Fitting a helical minibinder to a nucleotidyl transferase domain

An exposed helix that mixes oily side chains with lysine and arginine, beside loops carrying acidic residues, poses an awkward chemical problem: a binder must cover nonpolar surface while accommodating charges of both signs. Such a site, on a polymerase nucleotidyl transferase domain-containing protein from Eubacteriales, faced an 87-residue minibinder. All complexes were modelled, and all binding outcomes were predicted from them rather than measured.

Target sequence: MVRKESEIINEIGRLVQSLKKNIKVDSVILFGSYAKGTAVEDSDVDIAVISPEFGQNPLKDKQLIYRTIIKENIEPYFEIHTFTPSELKASNSYFISEIRSTGKKICTDSV

Starting binder: SEEEEDERKEMKFIKKMLAFFMEFLEEIIDKMEKKMIKRGGEGEEDEELAKIIKELMFFVEFLLYLFRILRRRFERRRRRERREKRR

Folding the sequences together gives this model.
């Protein structure tokens, strides 16, 4: 069964809330098949986590997110990508261009 | 069912393995960062540690991929069993 967007948004919220204990989270962007409405039962949920604190050690950036998913018992169906706001804005990568053009911004300000 | 319980045990085991590798990876990353601060980013030892971290991260991503595959198989099985019970 294809995941409901409301369930995905809830899981992203749990991830962001926990990540914010350690880093500043600028945004999370849902992209790929779930953003385009073409998701099927087997589709991964592609998300890009955007933080100005990323970029110095990309392996540490990913390790933090996976650690959080495991420790907080968050659903493991996310495929994780990490970028700085600068990379998201300025990169000419086809991959990042796809995220900019098709992605849905999920992460909200820390009210 | 016994198959459902076995699959839940497998997922729990993979999750424990992931947690263990994450702690190990964190220790290696911290060691690498401390060396960089102390010596200003030395070449060969930092490159070797970076390779090890990259390989461990690839392995973690592979385990997460297996976990997603097992979860998909579990959901498909539950659907079939529900249909077979509704006769």

Each variant made replacements in the incumbent, the best design so far, and was compared with it. The starting binder had no reliable placement on the target.

The first variant combined E26D in the binder's first helix with R71E and R72A in its second, and ranked lower. It shortened an acid and removed two positive charges, but neither design docked convincingly, so contacts offered no explanation.

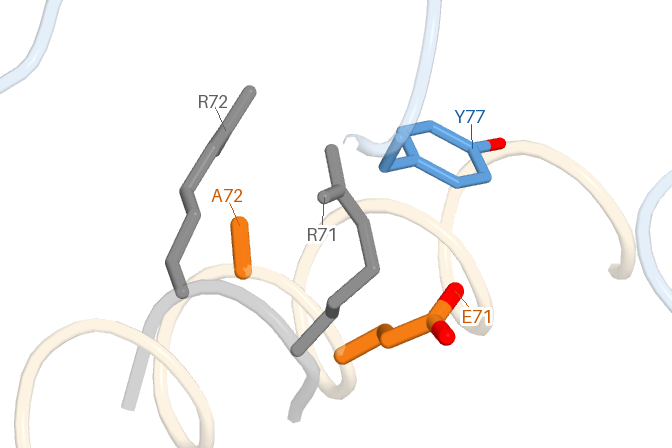
R71E and R72A near target Tyr77, with the old binder laid onto the new pose, old side chains gray, new ones orange and target residues blue. Dashes in these pictures mark polar contacts in a single prediction; the text counts only contacts that most of the models share.

M22D, in the first helix, was predicted to be harmful. A flexible nonpolar side chain became a short acid, and the placement remained uncertain.

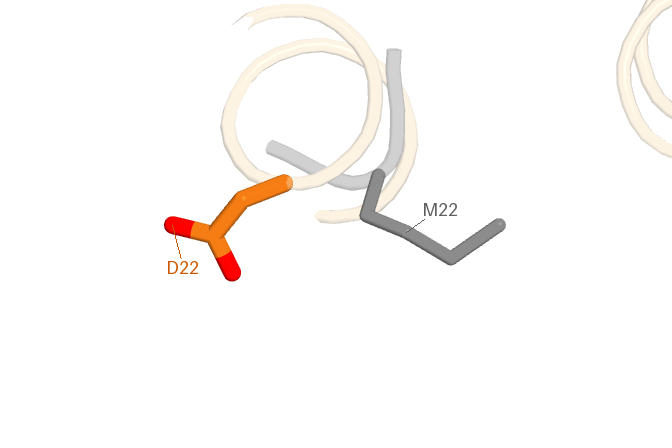
M22D, with the old binder laid onto the new pose and no target residue close enough to draw.

A19M with L64V came out behind in the prediction. One side chain grew and the other shrank, again without a trustworthy complex to interpret.

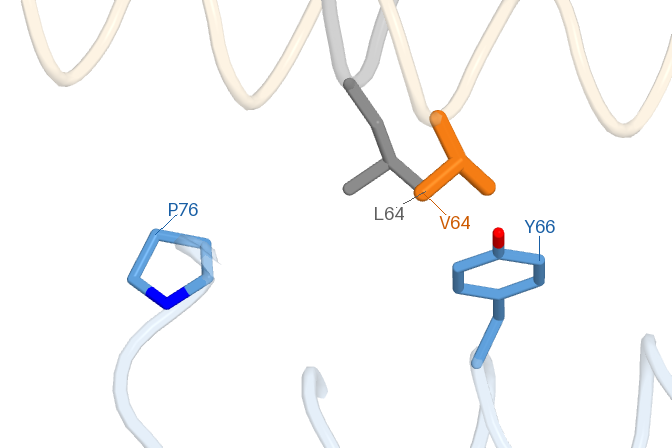
L64V near target Tyr66 and Pro76.

L25M was predicted to be helpful and became the incumbent. The binder now had a credible pose, with Met25 of its first helix against target Gln63. An unbranched, flexible methionine may have fitted there more easily than leucine.

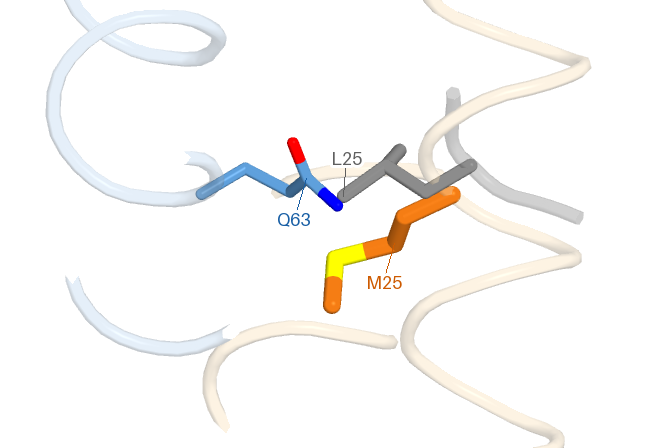
L25M beside target Gln63.

M22A, F74R and E75R together ranked far lower, and the pose became unreliable. Binder Met22 had covered target Tyr66, Arg67 and Ile70, with a backbone hydrogen bond to Gln63, while the other two residues made no lasting contact. Alanine could not cover so much surface, though its share of the loss was not isolated.

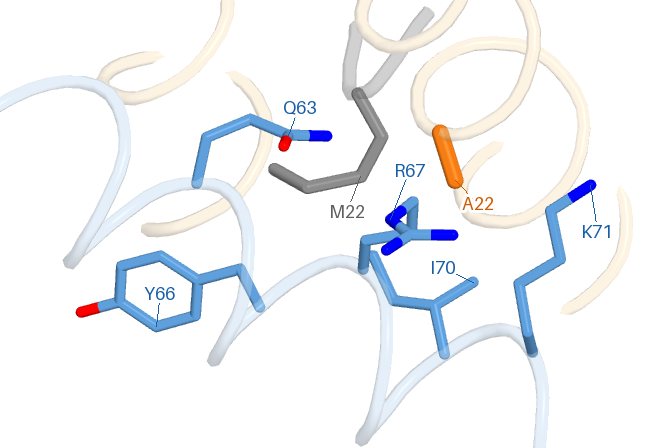
M22A near target Gln63, Tyr66, Arg67, Ile70 and Lys71.

R71L was predicted to bind much more weakly. Binder Arg71 had formed a salt bridge with Glu75 in a target loop. Leucine could not pair with that acid, which may explain why the model lost its defined placement.

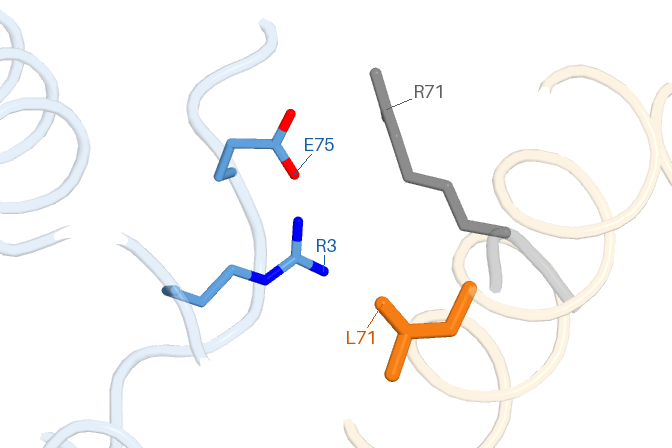
R71L near target Arg3 and Glu75, with the variant laid onto the earlier pose.

The combination of E23D, R68K and R77L fell far behind in the prediction, with no dependable pose. Of the three binder residues, only Arg68 had held steady contacts: it paired with target Asp44, hydrogen-bonded to the Pro76 backbone and lay against Pro76 and Tyr77. Lysine preserved the charge with fewer hydrogen-bond donors, but could not be blamed alone.

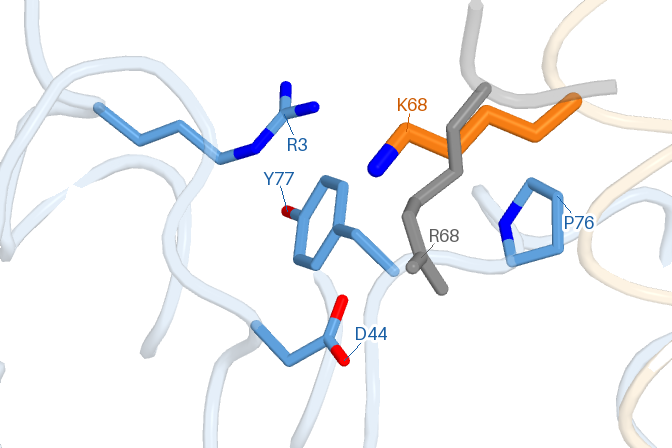
R68K near target Arg3, Asp44, Pro76 and Tyr77.

L64M was predicted to be harmless, ranking about level, and was not kept. Both side chains rested on target Tyr66 and Pro76, suggesting that either nonpolar shape served.

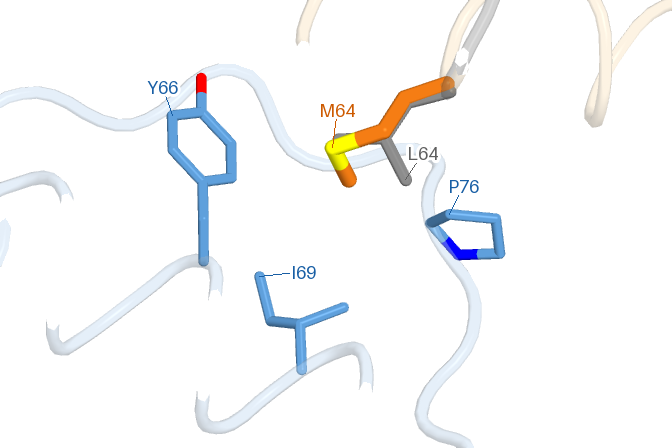
L64M beside target Tyr66, Ile69 and Pro76.

With I53S, the design was expected to be a much weaker binder. Ile53, in the binder's second helix, had touched target Leu59. Small, polar serine left the docking uncertain, perhaps through lost nonpolar contact or poorer packing within the binder.

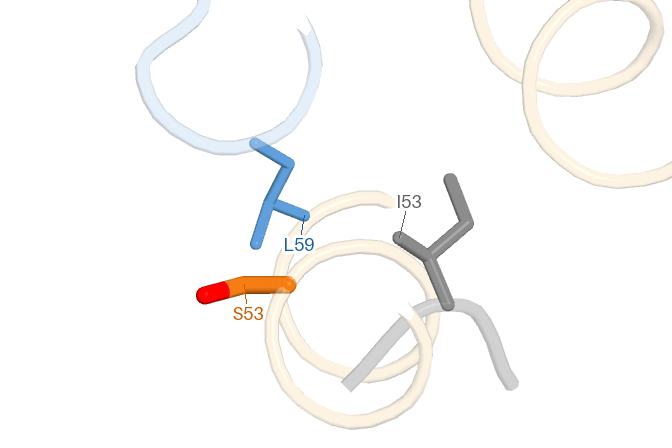
I53S near target Leu59, with the variant laid onto the earlier pose.

E26W, A50I and R68I ranked far lower as a group, and no clear pose survived. They removed two salt bridges, from binder Glu26 to target Arg67 and from binder Arg68 to target Asp44, and enlarged an alanine that had only grazed target Leu59. Leaving those target charges unpartnered was a plausible cost.

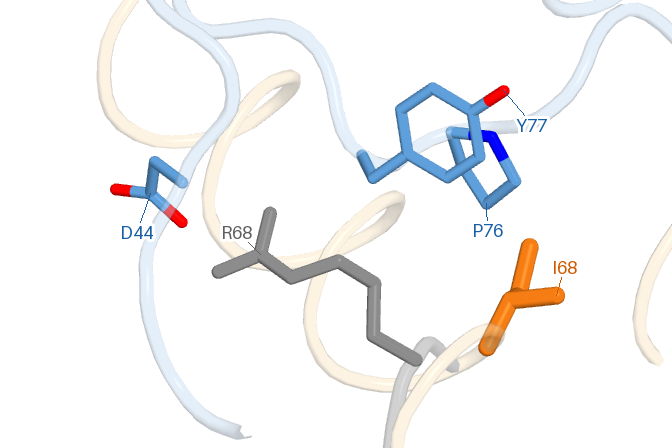
R68I near target Asp44, Pro76 and Tyr77, with the variant laid onto the earlier pose.

I53F plus R71K was predicted to be very harmful, again unsettling the pose. Although the replacements preserved nonpolar character near target Leu59 and positive charge near target Glu75, shape or reach may have mattered at either position.

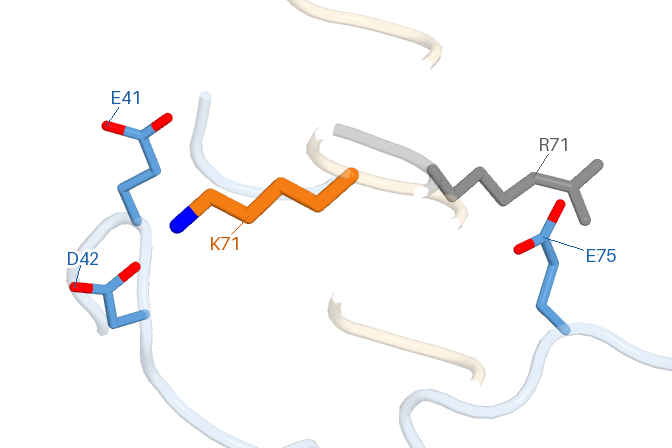
R71K near target Glu41, Asp42 and Glu75, with the variant laid onto the earlier pose.

L64M, F67Y and R68K together were predicted to bind much more tightly, and all three entered the incumbent. Binder Met64 kept target Tyr66 and exchanged Pro76 for Ile70, while Tyr67 added Ile70 to phenylalanine's contact with Pro76. Binder Lys68 retained the Asp44 salt bridge, gained another with target Glu79 and hydrogen-bonded to the Phe78 backbone. Elsewhere, binder Arg72 reached the backbone of target Asp42. L64M had been neutral alone and R68K had appeared in a losing group, but F67Y was never tested separately, so the credit belonged to the combination.

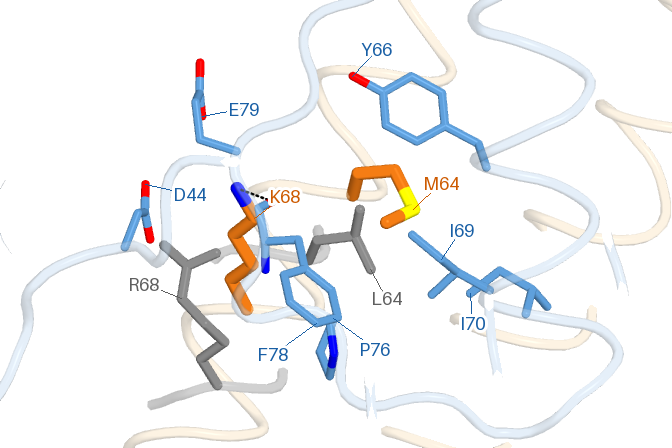
R68K and L64M among target Asp44, Tyr66, Ile69, Ile70, Pro76, Phe78 and Glu79.

E75R came out far behind in the prediction. Binder Glu75 had paired with target Arg3, despite lying near the target's own Glu75. Arginine found target Glu41 and the Met1 backbone, but put positive charge beside Arg3, and the hydrogen bond from binder Glu61 to target Tyr66 disappeared. The new contacts apparently failed to repay those losses.

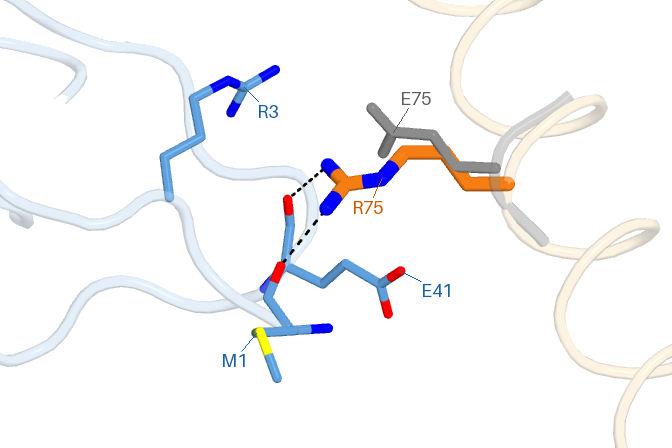
E75R near target Met1, Arg3 and Glu41, with the old binder laid onto the new pose.

R71M was expected to make a far weaker binder. Methionine lay against target Glu75 and Tyr77 but could not reproduce arginine's salt bridge. The pose shifted, and binder Met22 left target Tyr66 and Arg67. As with leucine, nonpolar contact seemed a poor substitute for arginine's polar head.

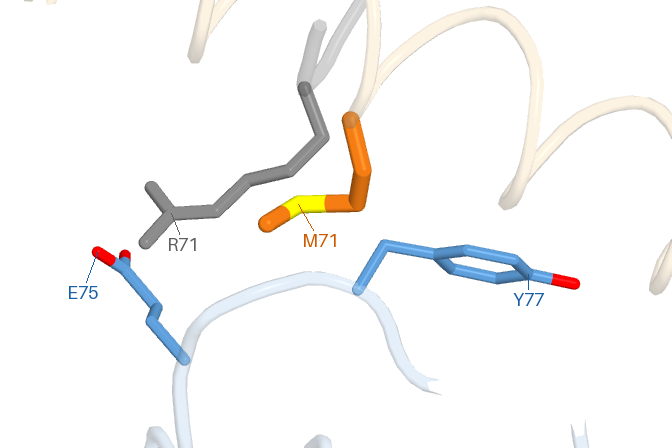
R71M near target Glu75 and Tyr77, with the old binder laid onto the new pose.

M22Q with E61D ranked far lower and could not be placed reliably. Binder Met22 had packed against target Tyr66 and Arg67, and binder Glu61 had paired with Lys62 and hydrogen-bonded to Tyr66. Either a more polar residue 22 or a shorter acid could have disturbed this patch.

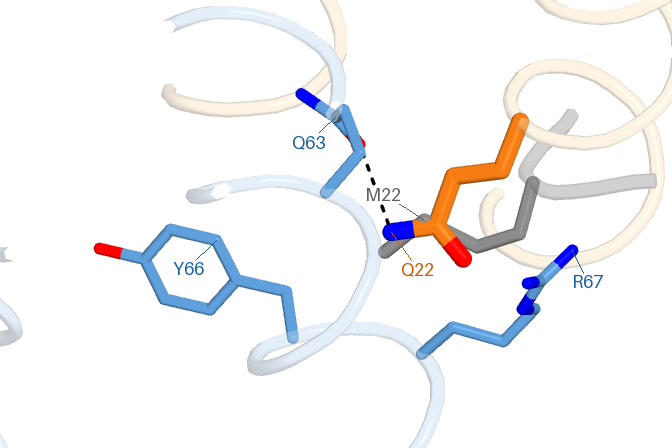
M22Q near target Gln63, Tyr66 and Arg67.

M64N and E75W were jointly predicted to weaken binding greatly. Binder Asn64 still touched target Tyr66 but gave up methionine's contact with Ile70. Binder Trp75 leaned on target Glu41, sacrificing the salt bridge to Arg3. Both losses were plausible contributors.

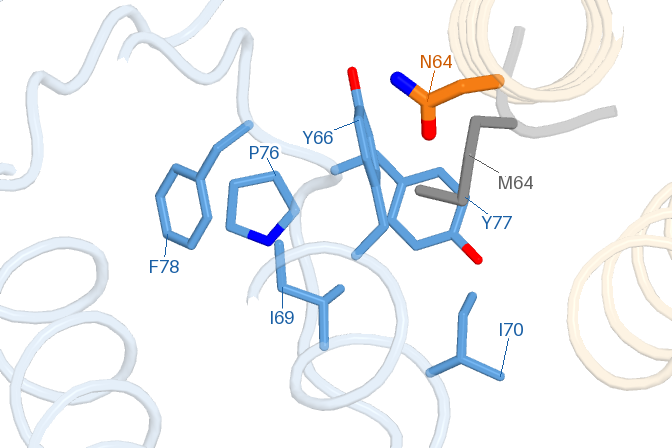
M64N near target Tyr66, Ile69, Ile70, Pro76, Tyr77 and Phe78.

M57D with E61D came out ahead in the prediction, and both were carried forward. Binder Met57 had spread over target Leu59, Lys62, Gln63 and Tyr66; aspartate kept Leu59 and made a salt bridge with Lys62. Binder Asp61 preserved glutamate's bonds to Lys62 and Tyr66, while binder Met25 moved from target Gln63 to Leu59. Two acids around one lysine may have outweighed the lost packing. The tolerance of E61D here also cast suspicion on M22Q in the earlier pair.

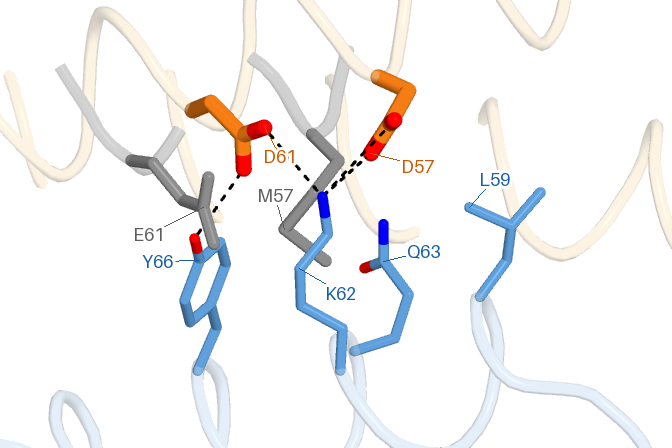
M57D and E61D beside target Leu59, Lys62, Gln63 and Tyr66.

K15R, V60T and F74R ranked far lower together. Binder Arg15 kept lysine's contact with target Ile70 and added backbone hydrogen bonds to Ile70 and Lys71. Binder Thr60 stayed on target Tyr66 and bonded to Gln63, while position 74 still had no steady partner. Some first-helix packing on target Leu59, Lys60 and Gln63 vanished, but the contacts did not clearly account for so large a drop.

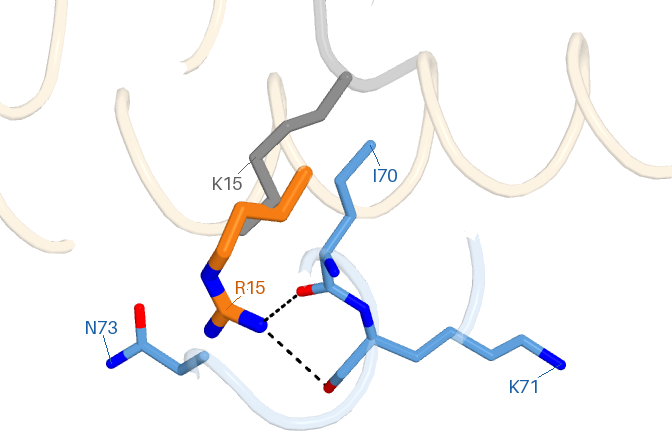
K15R near target Ile70, Lys71 and Asn73.

The best design overall carried L25M, M57D, E61D, L64M, F67Y and R68K. It had a confidently modelled interface and ranked far higher than the start.

Final binder: SEEEEDERKEMKFIKKMLAFFMEFMEEIIDKMEKKMIKRGGEGEEDEELAKIIKELDFFVDFLMYLYKILRRRFERRRRRERREKRR

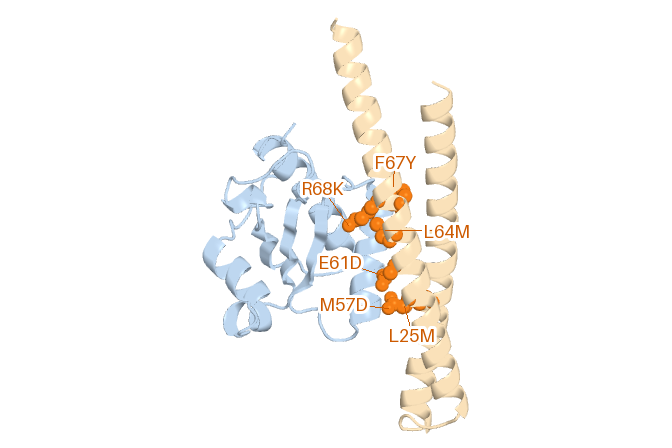
The final complex, with the target pale blue, the binder pale orange and side chains differing from the start as orange spheres.

The predictions favored nonpolar cover along the target helix: binder Met25 and Ile29 on Leu59, Met22, Val60 and Met64 on Tyr66, and Leu18 on Ile70. Around that strip they favored acids, with binder Asp30 and Glu33 at target Lys60, Asp57 and Asp61 at Lys62, and Glu26 at Arg67.

Toward the target's loops and strand, they favored long basic side chains and hydrogen-bond donors. In the final model, binder Lys68 and Arg72 paired with target Glu79, Arg72 also with Asp44, and Arg76 with Asp42. Binder Tyr67 and Arg71 hydrogen-bonded to target Asn73, and binder Glu75 rested on Pro76, so some partners had changed along the way.

The clearest things to avoid, from single replacements, were a nonpolar residue at binder position 71, arginine at 75, serine at 53 and aspartate at 22. Combined replacements also argued, less firmly, for keeping positions 22 and 64 large and nonpolar.